The target is a PB1 domain-containing protein from Schistosomatidae.

Target sequence: MLAIKFFIYNPECSIPITYRLQWSLFKNMDWNKLIKKLHEITHKQYSGFTLTWNDGFHNCIITDVKDILRAVEYMQTKQLHHDDCLHIKVNSLPKSLPNENVFTISNSSK

Starting nanobody, numbered sequentially along the chain: QVQLQESGGGLVQPGGSLRLSCAASGTIVRNHRMGWYRQAPGKERELVASIFSDGSEIYAESVEGRFTISRDNVKNTLYLQMNSLKPEDTAMYYCRDDNRGSWGQGTQVTVSS

Co-folded model of the target and the binder:
Amino acid sequence: MLAIKFFIYNPECSIPITYRLQWSLFKNMDWNKLIKKLHEITHKQYSGFTLTWNDGFHNCIITDVKDILRAVEYMQTKQLHHDDCLHIKVNSLPKSLPNENVFTISNSSK
Amino acid sequence: QVQLQESGGGLVQPGGSLRLSCAASGTIVRNHRMGWYRQAPGKERELVASIFSDGSEIYAESVEGRFTISRDNVKNTLYLQMNSLKPEDTAMYYCRDDNRGSWGQGTQVTVSS
Repeated sequence: MLAIKFFIYNPECSIPITYRLQWSLFKNMDWNKLIKKLHEITHKQYSGFTLTWNDGFHNCIITDVKDILRAVEYMQTKQLHHDDCLHIKVNSLPKSLPNENVFTISNSSK
Repeated sequence: QVQLQESGGGLVQPGGSLRLSCAASGTIVRNHRMGWYRQAPGKERELVASIFSDGSEIYAESVEGRFTISRDNVKNTLYLQMNSLKPEDTAMYYCRDDNRGSWGQGTQVTVSS
């Protein structure tokens, strides 16, 4: 396993960004640190992210680091990608729309 | 007063390679989010690659697998290794300190088919 590649998509841009995380750096990553990094990469423009990976048949949801570890183990067993990297799709979620007709209770999202 | 000076651009055939350099002063490259951006004629400036203080790297999907960002902490210099160059990589390439919002003057890369 060389790395985990995060393909980051946002609703405003047709060209995704690839975040390559070396496997040695991932070993000490927790979910909160990962989410903070994704916010840093996207300039804190989004409210959150949904993460999925494809096992060759289905798009599988990732909700924690353990899901990533299971995906890595599966990918290594099945040799799904020739680049020896786990590929994760990241969909960026838009922020609340406080300037729309929809009433939104603003929270300190800091 | 951050100063960024790009070099290493030029004319190259498709499939060729170039290595861009960005010599920095007034900032410490290791401590900042540093990036390469490019602007082709008639197009908006776009991100090519960034390297973060923790060493993590991001790439535009169009260059992933072909380009590599790196830094030399002793020389305080940012690099972009560009392999398998294509005509669509033709652009002015800029170095940026993303934390400071500082830009270099750019170096031209031309890939002629």

Every structure and binding outcome here is computed, and none is measured.

Our model estimates that the first mutant, combining R33->D, D54->F, S56->N and Y59->F, diminishes binding. It has no reliable placement on the target. In the starting design, CDR1 residue R33 hydrogen-bonds to the backbone of target E40, while D54 and S56 in CDR2 engage target K37 through a salt bridge and a hydrogen bond. Phenylalanine cannot supply that salt bridge, though no one replacement can be blamed. The start remains the incumbent.

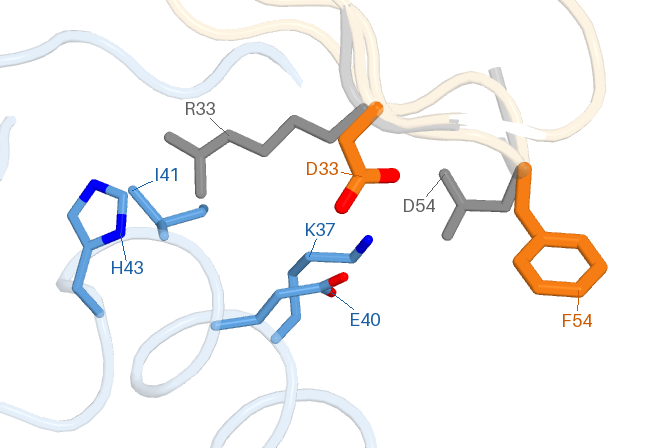
D54->F and R33->D overlaid on the starting pose near target K37, E40 and I41, with old side chains gray, new ones orange and target residues blue. Only one of the repeated predictions is pictured each time, with dashes for its possible hydrogen bonds; some don't hold up in repeat predictions, and the text doesn't count them.

The mutant carrying R33->Y, S56->Q, E57->W and Y59->I is predicted to associate less readily than the incumbent. Binder E57 and Y59 normally pair backbone to backbone with R20 and T18 on a target strand. Other side chains could in principle keep those bonds, yet this combination yields no dependable pose.

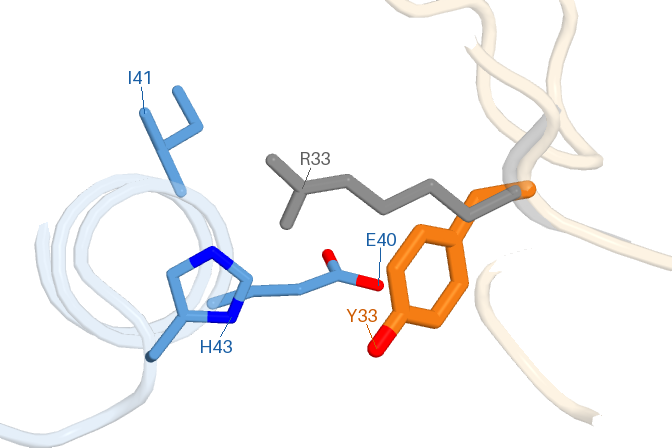
R33->Y overlaid on the starting pose beside target E40, I41 and H43.

According to the prediction, I58->F makes the binder worse at holding the target. In CDR2, I58 rests against a hydrophobic patch formed by target I17, Y19 and I41. The mutant's placement is uncertain, suggesting that a rigid aromatic ring fits this patch poorly.

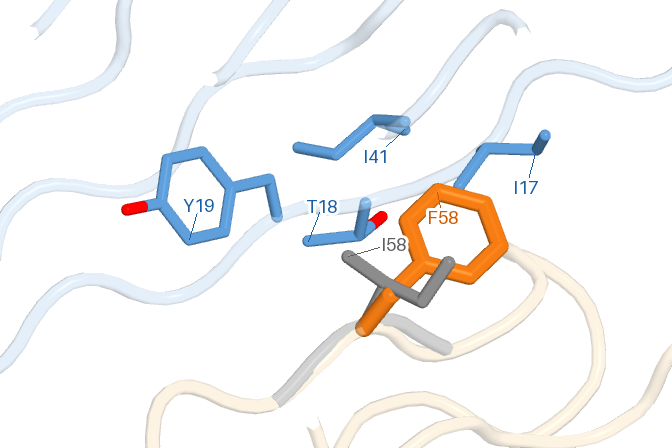
I58->F overlaid on the starting pose among target I17, Y19 and I41.

With F52->N, S56->M, I58->Y and Y59->T, computed binding comes out weaker than for the incumbent, and no clear pose emerges. Asparagine gives up the CDR2 ring that lies against E40 and I41 on a target helix, methionine lacks serine's hydroxyl, and position 58 is again aromatic. Any of these could contribute.

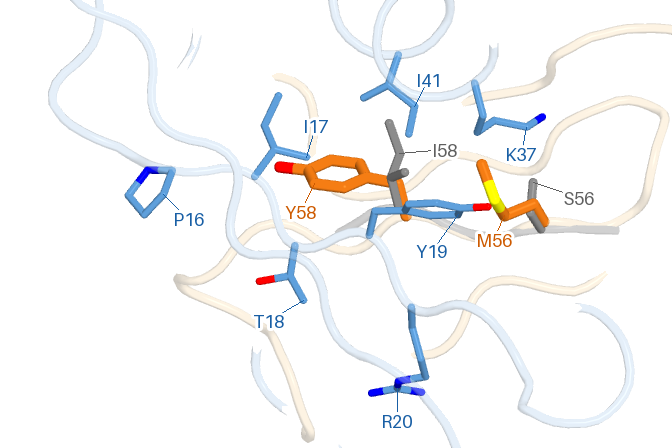
I58->Y and S56->M overlaid on the starting pose near target I17, Y19, K37 and I41.

Our model estimates that F52->T, E57->D, I58->Y and Y59->F together reduce binding. The complex is again unresolved. The replacements at 57 and 59 are conservative, so suspicion falls more on shrinking 52 and enlarging 58, both of which contact target I41.

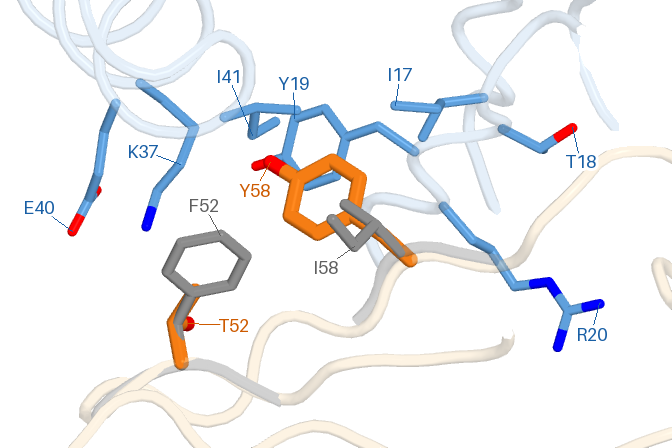
I58->Y and F52->T overlaid on the starting pose near target Y19, E40 and I41.

The mutant with R33->Y, S56->A, I58->V and Y59->L is expected to associate less readily than the incumbent, and it cannot be placed with confidence. Alanine cannot hydrogen-bond to target K37, and valine has less reach into the hydrophobic patch, but these effects are not separable from the other replacements.

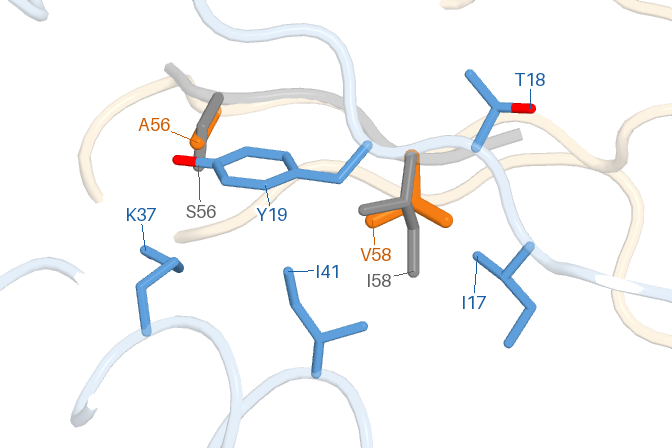
I58->V and S56->A overlaid on the starting pose near target I17, Y19, K37 and I41.

According to the prediction, S56->Y alone loosens the binder's hold. The incumbent's serine sits against target Y19 while bonding to K37. Tyrosine also has a hydroxyl, but carries it on a bulky ring, and the lack of a trustworthy pose suggests too little room here.

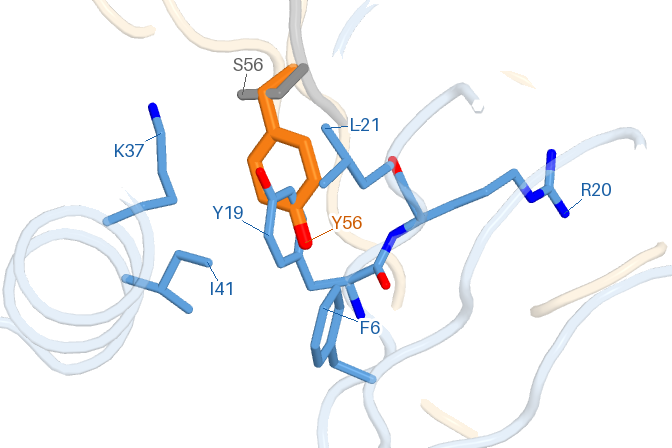
S56->Y overlaid on the starting pose near target Y19, L21 and K37.

With R33->T, predicted binding comes out much stronger than for the incumbent. The hydrogen bond to the backbone of target E40 disappears, and threonine makes no lasting contact of its own. The gains are in CDR2: F52 leaves target E40 for Y19, while S56 adds a hydrogen bond to target Y19 and contact with L21. Removing the arginine may let the loop settle more closely against the target strand. This mutant becomes the incumbent.

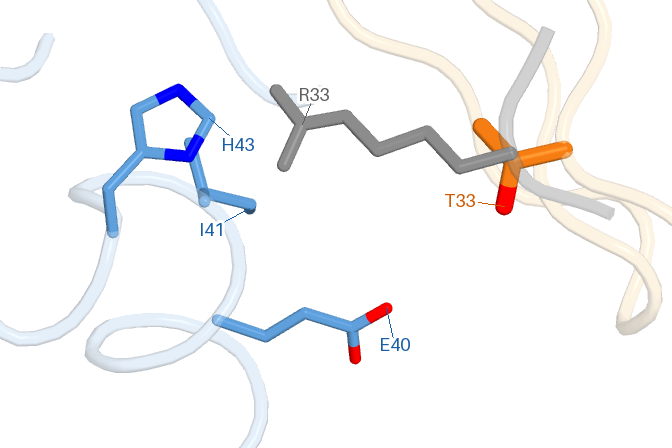
R33->T beside target E40, I41 and H43.

Our model estimates that I58->L boosts binding. In the incumbent, isoleucine contacts target Y19 and I41; leucine keeps both and also reaches I17, although binder F52 loses contact with I41. Leucine is the same size but branches farther from the backbone, which may fit the patch better without the bulk of a ring. The replacement is carried forward.

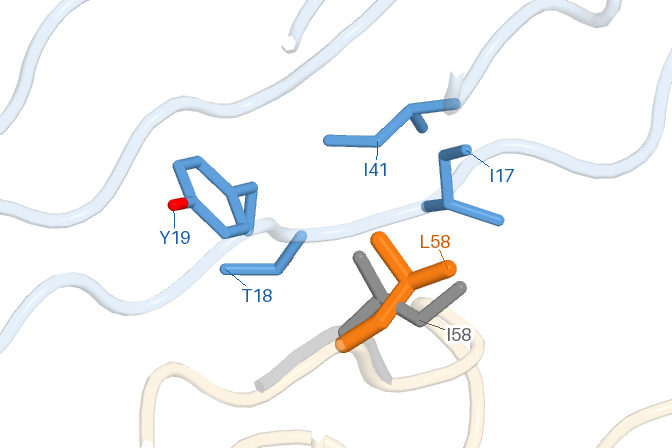
I58->L among target I17, Y19 and I41.

The mutant combining T33->K, F52->Y, D54->E and N99->D is predicted to associate more readily than the incumbent. By this stage D54 only grazes target Y19 and L25, whereas the longer glutamate forms a salt bridge with target K37. Y52 lies against target Y19 as phenylalanine did, and neither position 33 nor CDR3 position 99 has a stable target contact before or after. The salt bridge is a plausible explanation, but it is not tested alone. All four replacements enter the incumbent.

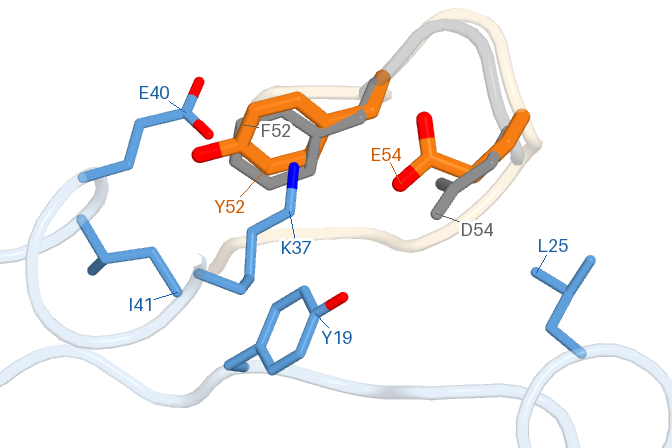
F52->Y and D54->E near target Y19, L25 and K37.

According to the prediction, Y52->F, E54->K, G55->H and E57->T make the binder far worse at holding the target. No credible pose remains. Lysine at 54 would bring like charge toward target K37, and threonine cannot keep the salt bridge that E57 now makes with target R20. The loss of glycine in CDR2 is another possible cause.

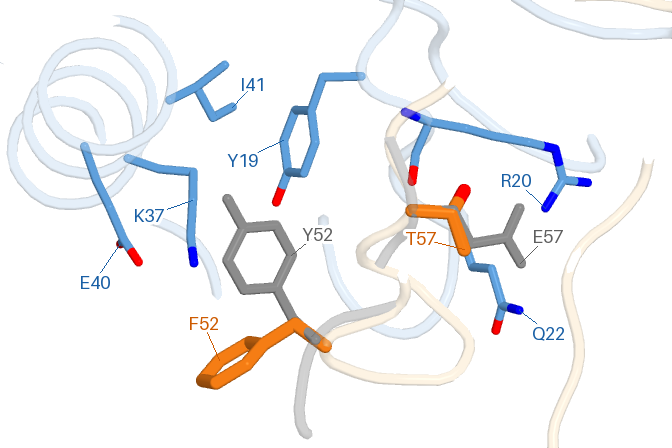
Y52->F and E57->T overlaid on the incumbent's pose near target Y19, R20 and K37.

With Y52->F, G55->S, E57->W and Y59->L, modelled binding comes out far weaker than for the incumbent, and the binder's position is uncertain. Both E57 and Y59 lie against target R20, so this mutant removes an acid and an aromatic ring well suited to arginine. It also replaces G55, leaving the cause ambiguous.

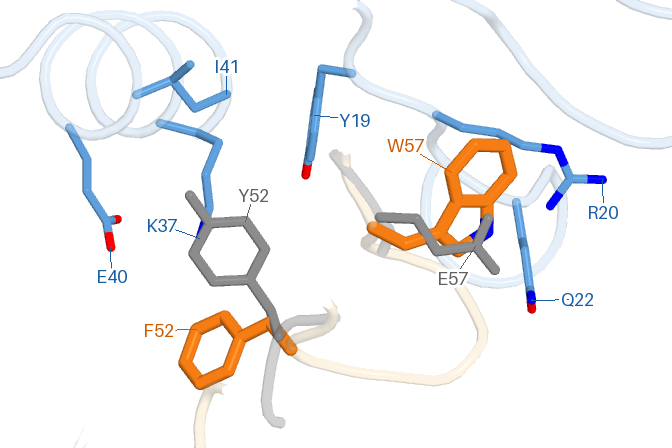
E57->W and Y52->F overlaid on the incumbent's pose near target Y19, R20 and Q22.

Our model estimates that Y52->I, E54->G, G55->I and L58->Y sharply diminish binding. The mutant, which finds no settled pose, lacks the ring against target Y19, the acid facing target K37 and the glycine at 55. Like every other mutant with an aromatic residue at 58, it is not kept.

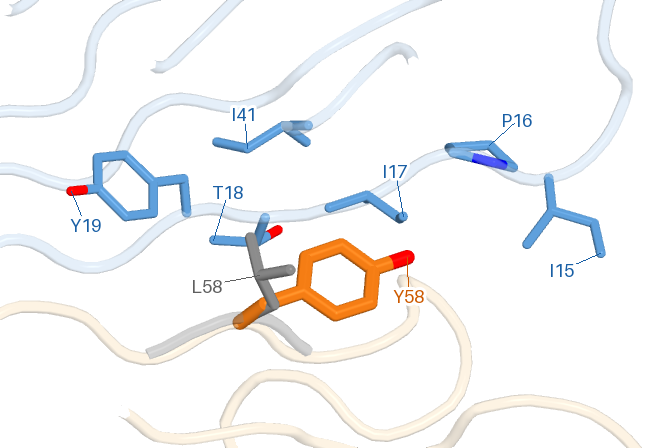
L58->Y overlaid on the incumbent's pose near target I17, Y19 and I41.

The G55->F mutant is predicted to associate far less readily than the incumbent. G55 only brushes target Q22 and L25, so there is little direct contact to lose, yet the complex becomes unresolved. Either the ring has no room or the loop depends on glycine.

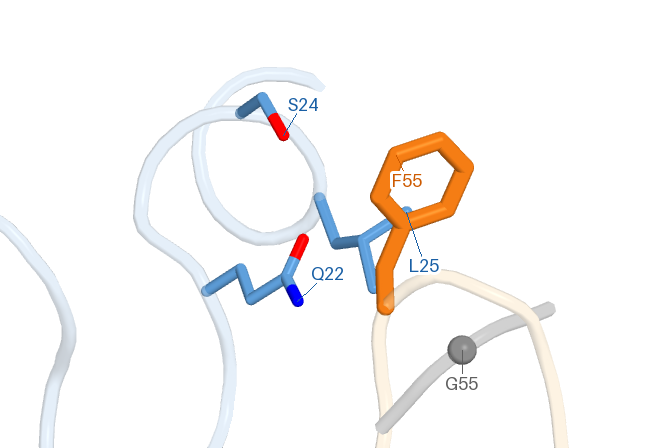
G55->F overlaid on the incumbent's pose beside target Q22, S24 and L25.

According to the prediction, G55->S makes the binder's hold far poorer. Even this small side chain leaves no reliable pose, which glycine's slight contacts do not explain. The CDR2 turn probably needs backbone angles that glycine adopts most easily. Losing G55 could therefore be enough to account for the three combined mutants that replace it.

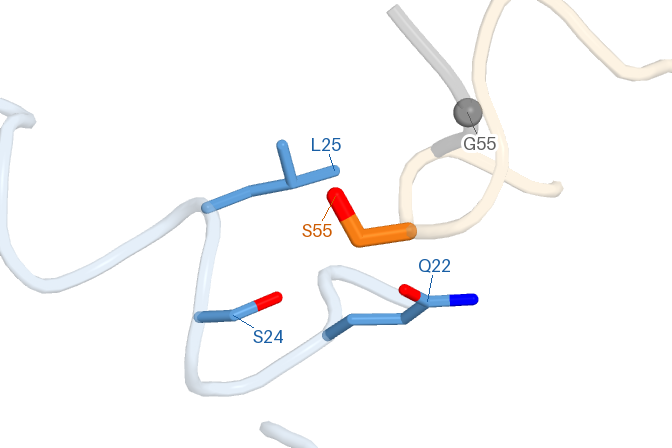
G55->S overlaid on the incumbent's pose beside target Q22, S24 and L25.

With Y52->F, computed binding comes out about equal to the incumbent's. Phenylalanine keeps the contact with target Y19 and adds contacts with K37 and I41, to no clear benefit. The hydroxyl thus seems dispensable, and this replacement is unlikely to explain the poor showing of the combined mutants that include it. The incumbent keeps Y52.

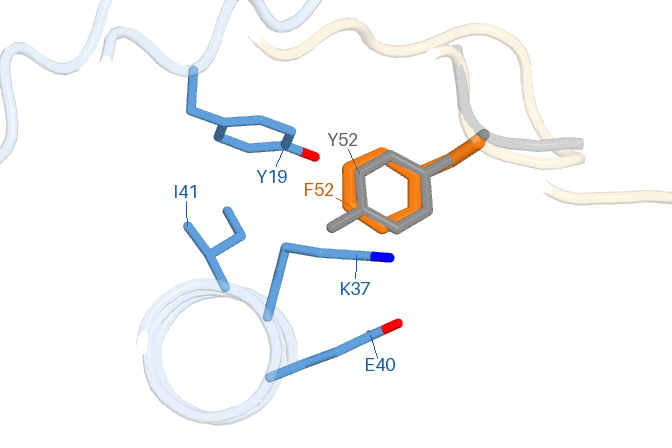
Y52->F among target Y19, K37, E40 and I41.

The best design overall carries R33->K, F52->Y, D54->E, I58->L and N99->D relative to the start. It has a confidently modelled interface and is predicted to bind far better than the starting nanobody.

Final sequence: QVQLQESGGGLVQPGGSLRLSCAASGTIVRNHKMGWYRQAPGKERELVASIYSEGSELYAESVEGRFTISRDNVKNTLYLQMNSLKPEDTAMYYCRDDDRGSWGQGTQVTVSS

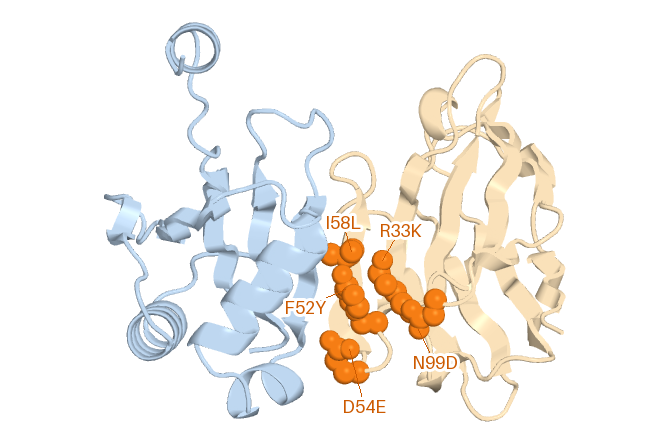
The whole final complex, with the target pale blue, the binder pale orange and side chains that differ from the start as orange spheres.

Against this target, the predictions favor an interface carried by CDR2 and the framework just after it. Binder E57, Y59 and E61 pair through their backbones with target R20, T18 and P16. Around that pairing, the preferred side chains are leucine at 58 for target I17, Y19 and I41, either tyrosine or phenylalanine at 52 against Y19, and a small serine at 56 that bonds to Y19 and touches L21. Glycine is favored at 55, apparently for the shape of the loop.

Binder acids meet the target's basic residues: E54 with K37, E57 with R20, and framework E64 with K5, where it also rests against F7 and T18. These are worth keeping, as is the Y59 ring against R20, though none is tested alone. Position 33 needs no target contact, and both threonine and lysine appear in designs predicted to bind better than the arginine-bearing start. The predictions argue against restoring that arginine, placing an aromatic ring at 56 or 58, and putting even a small side chain at 55.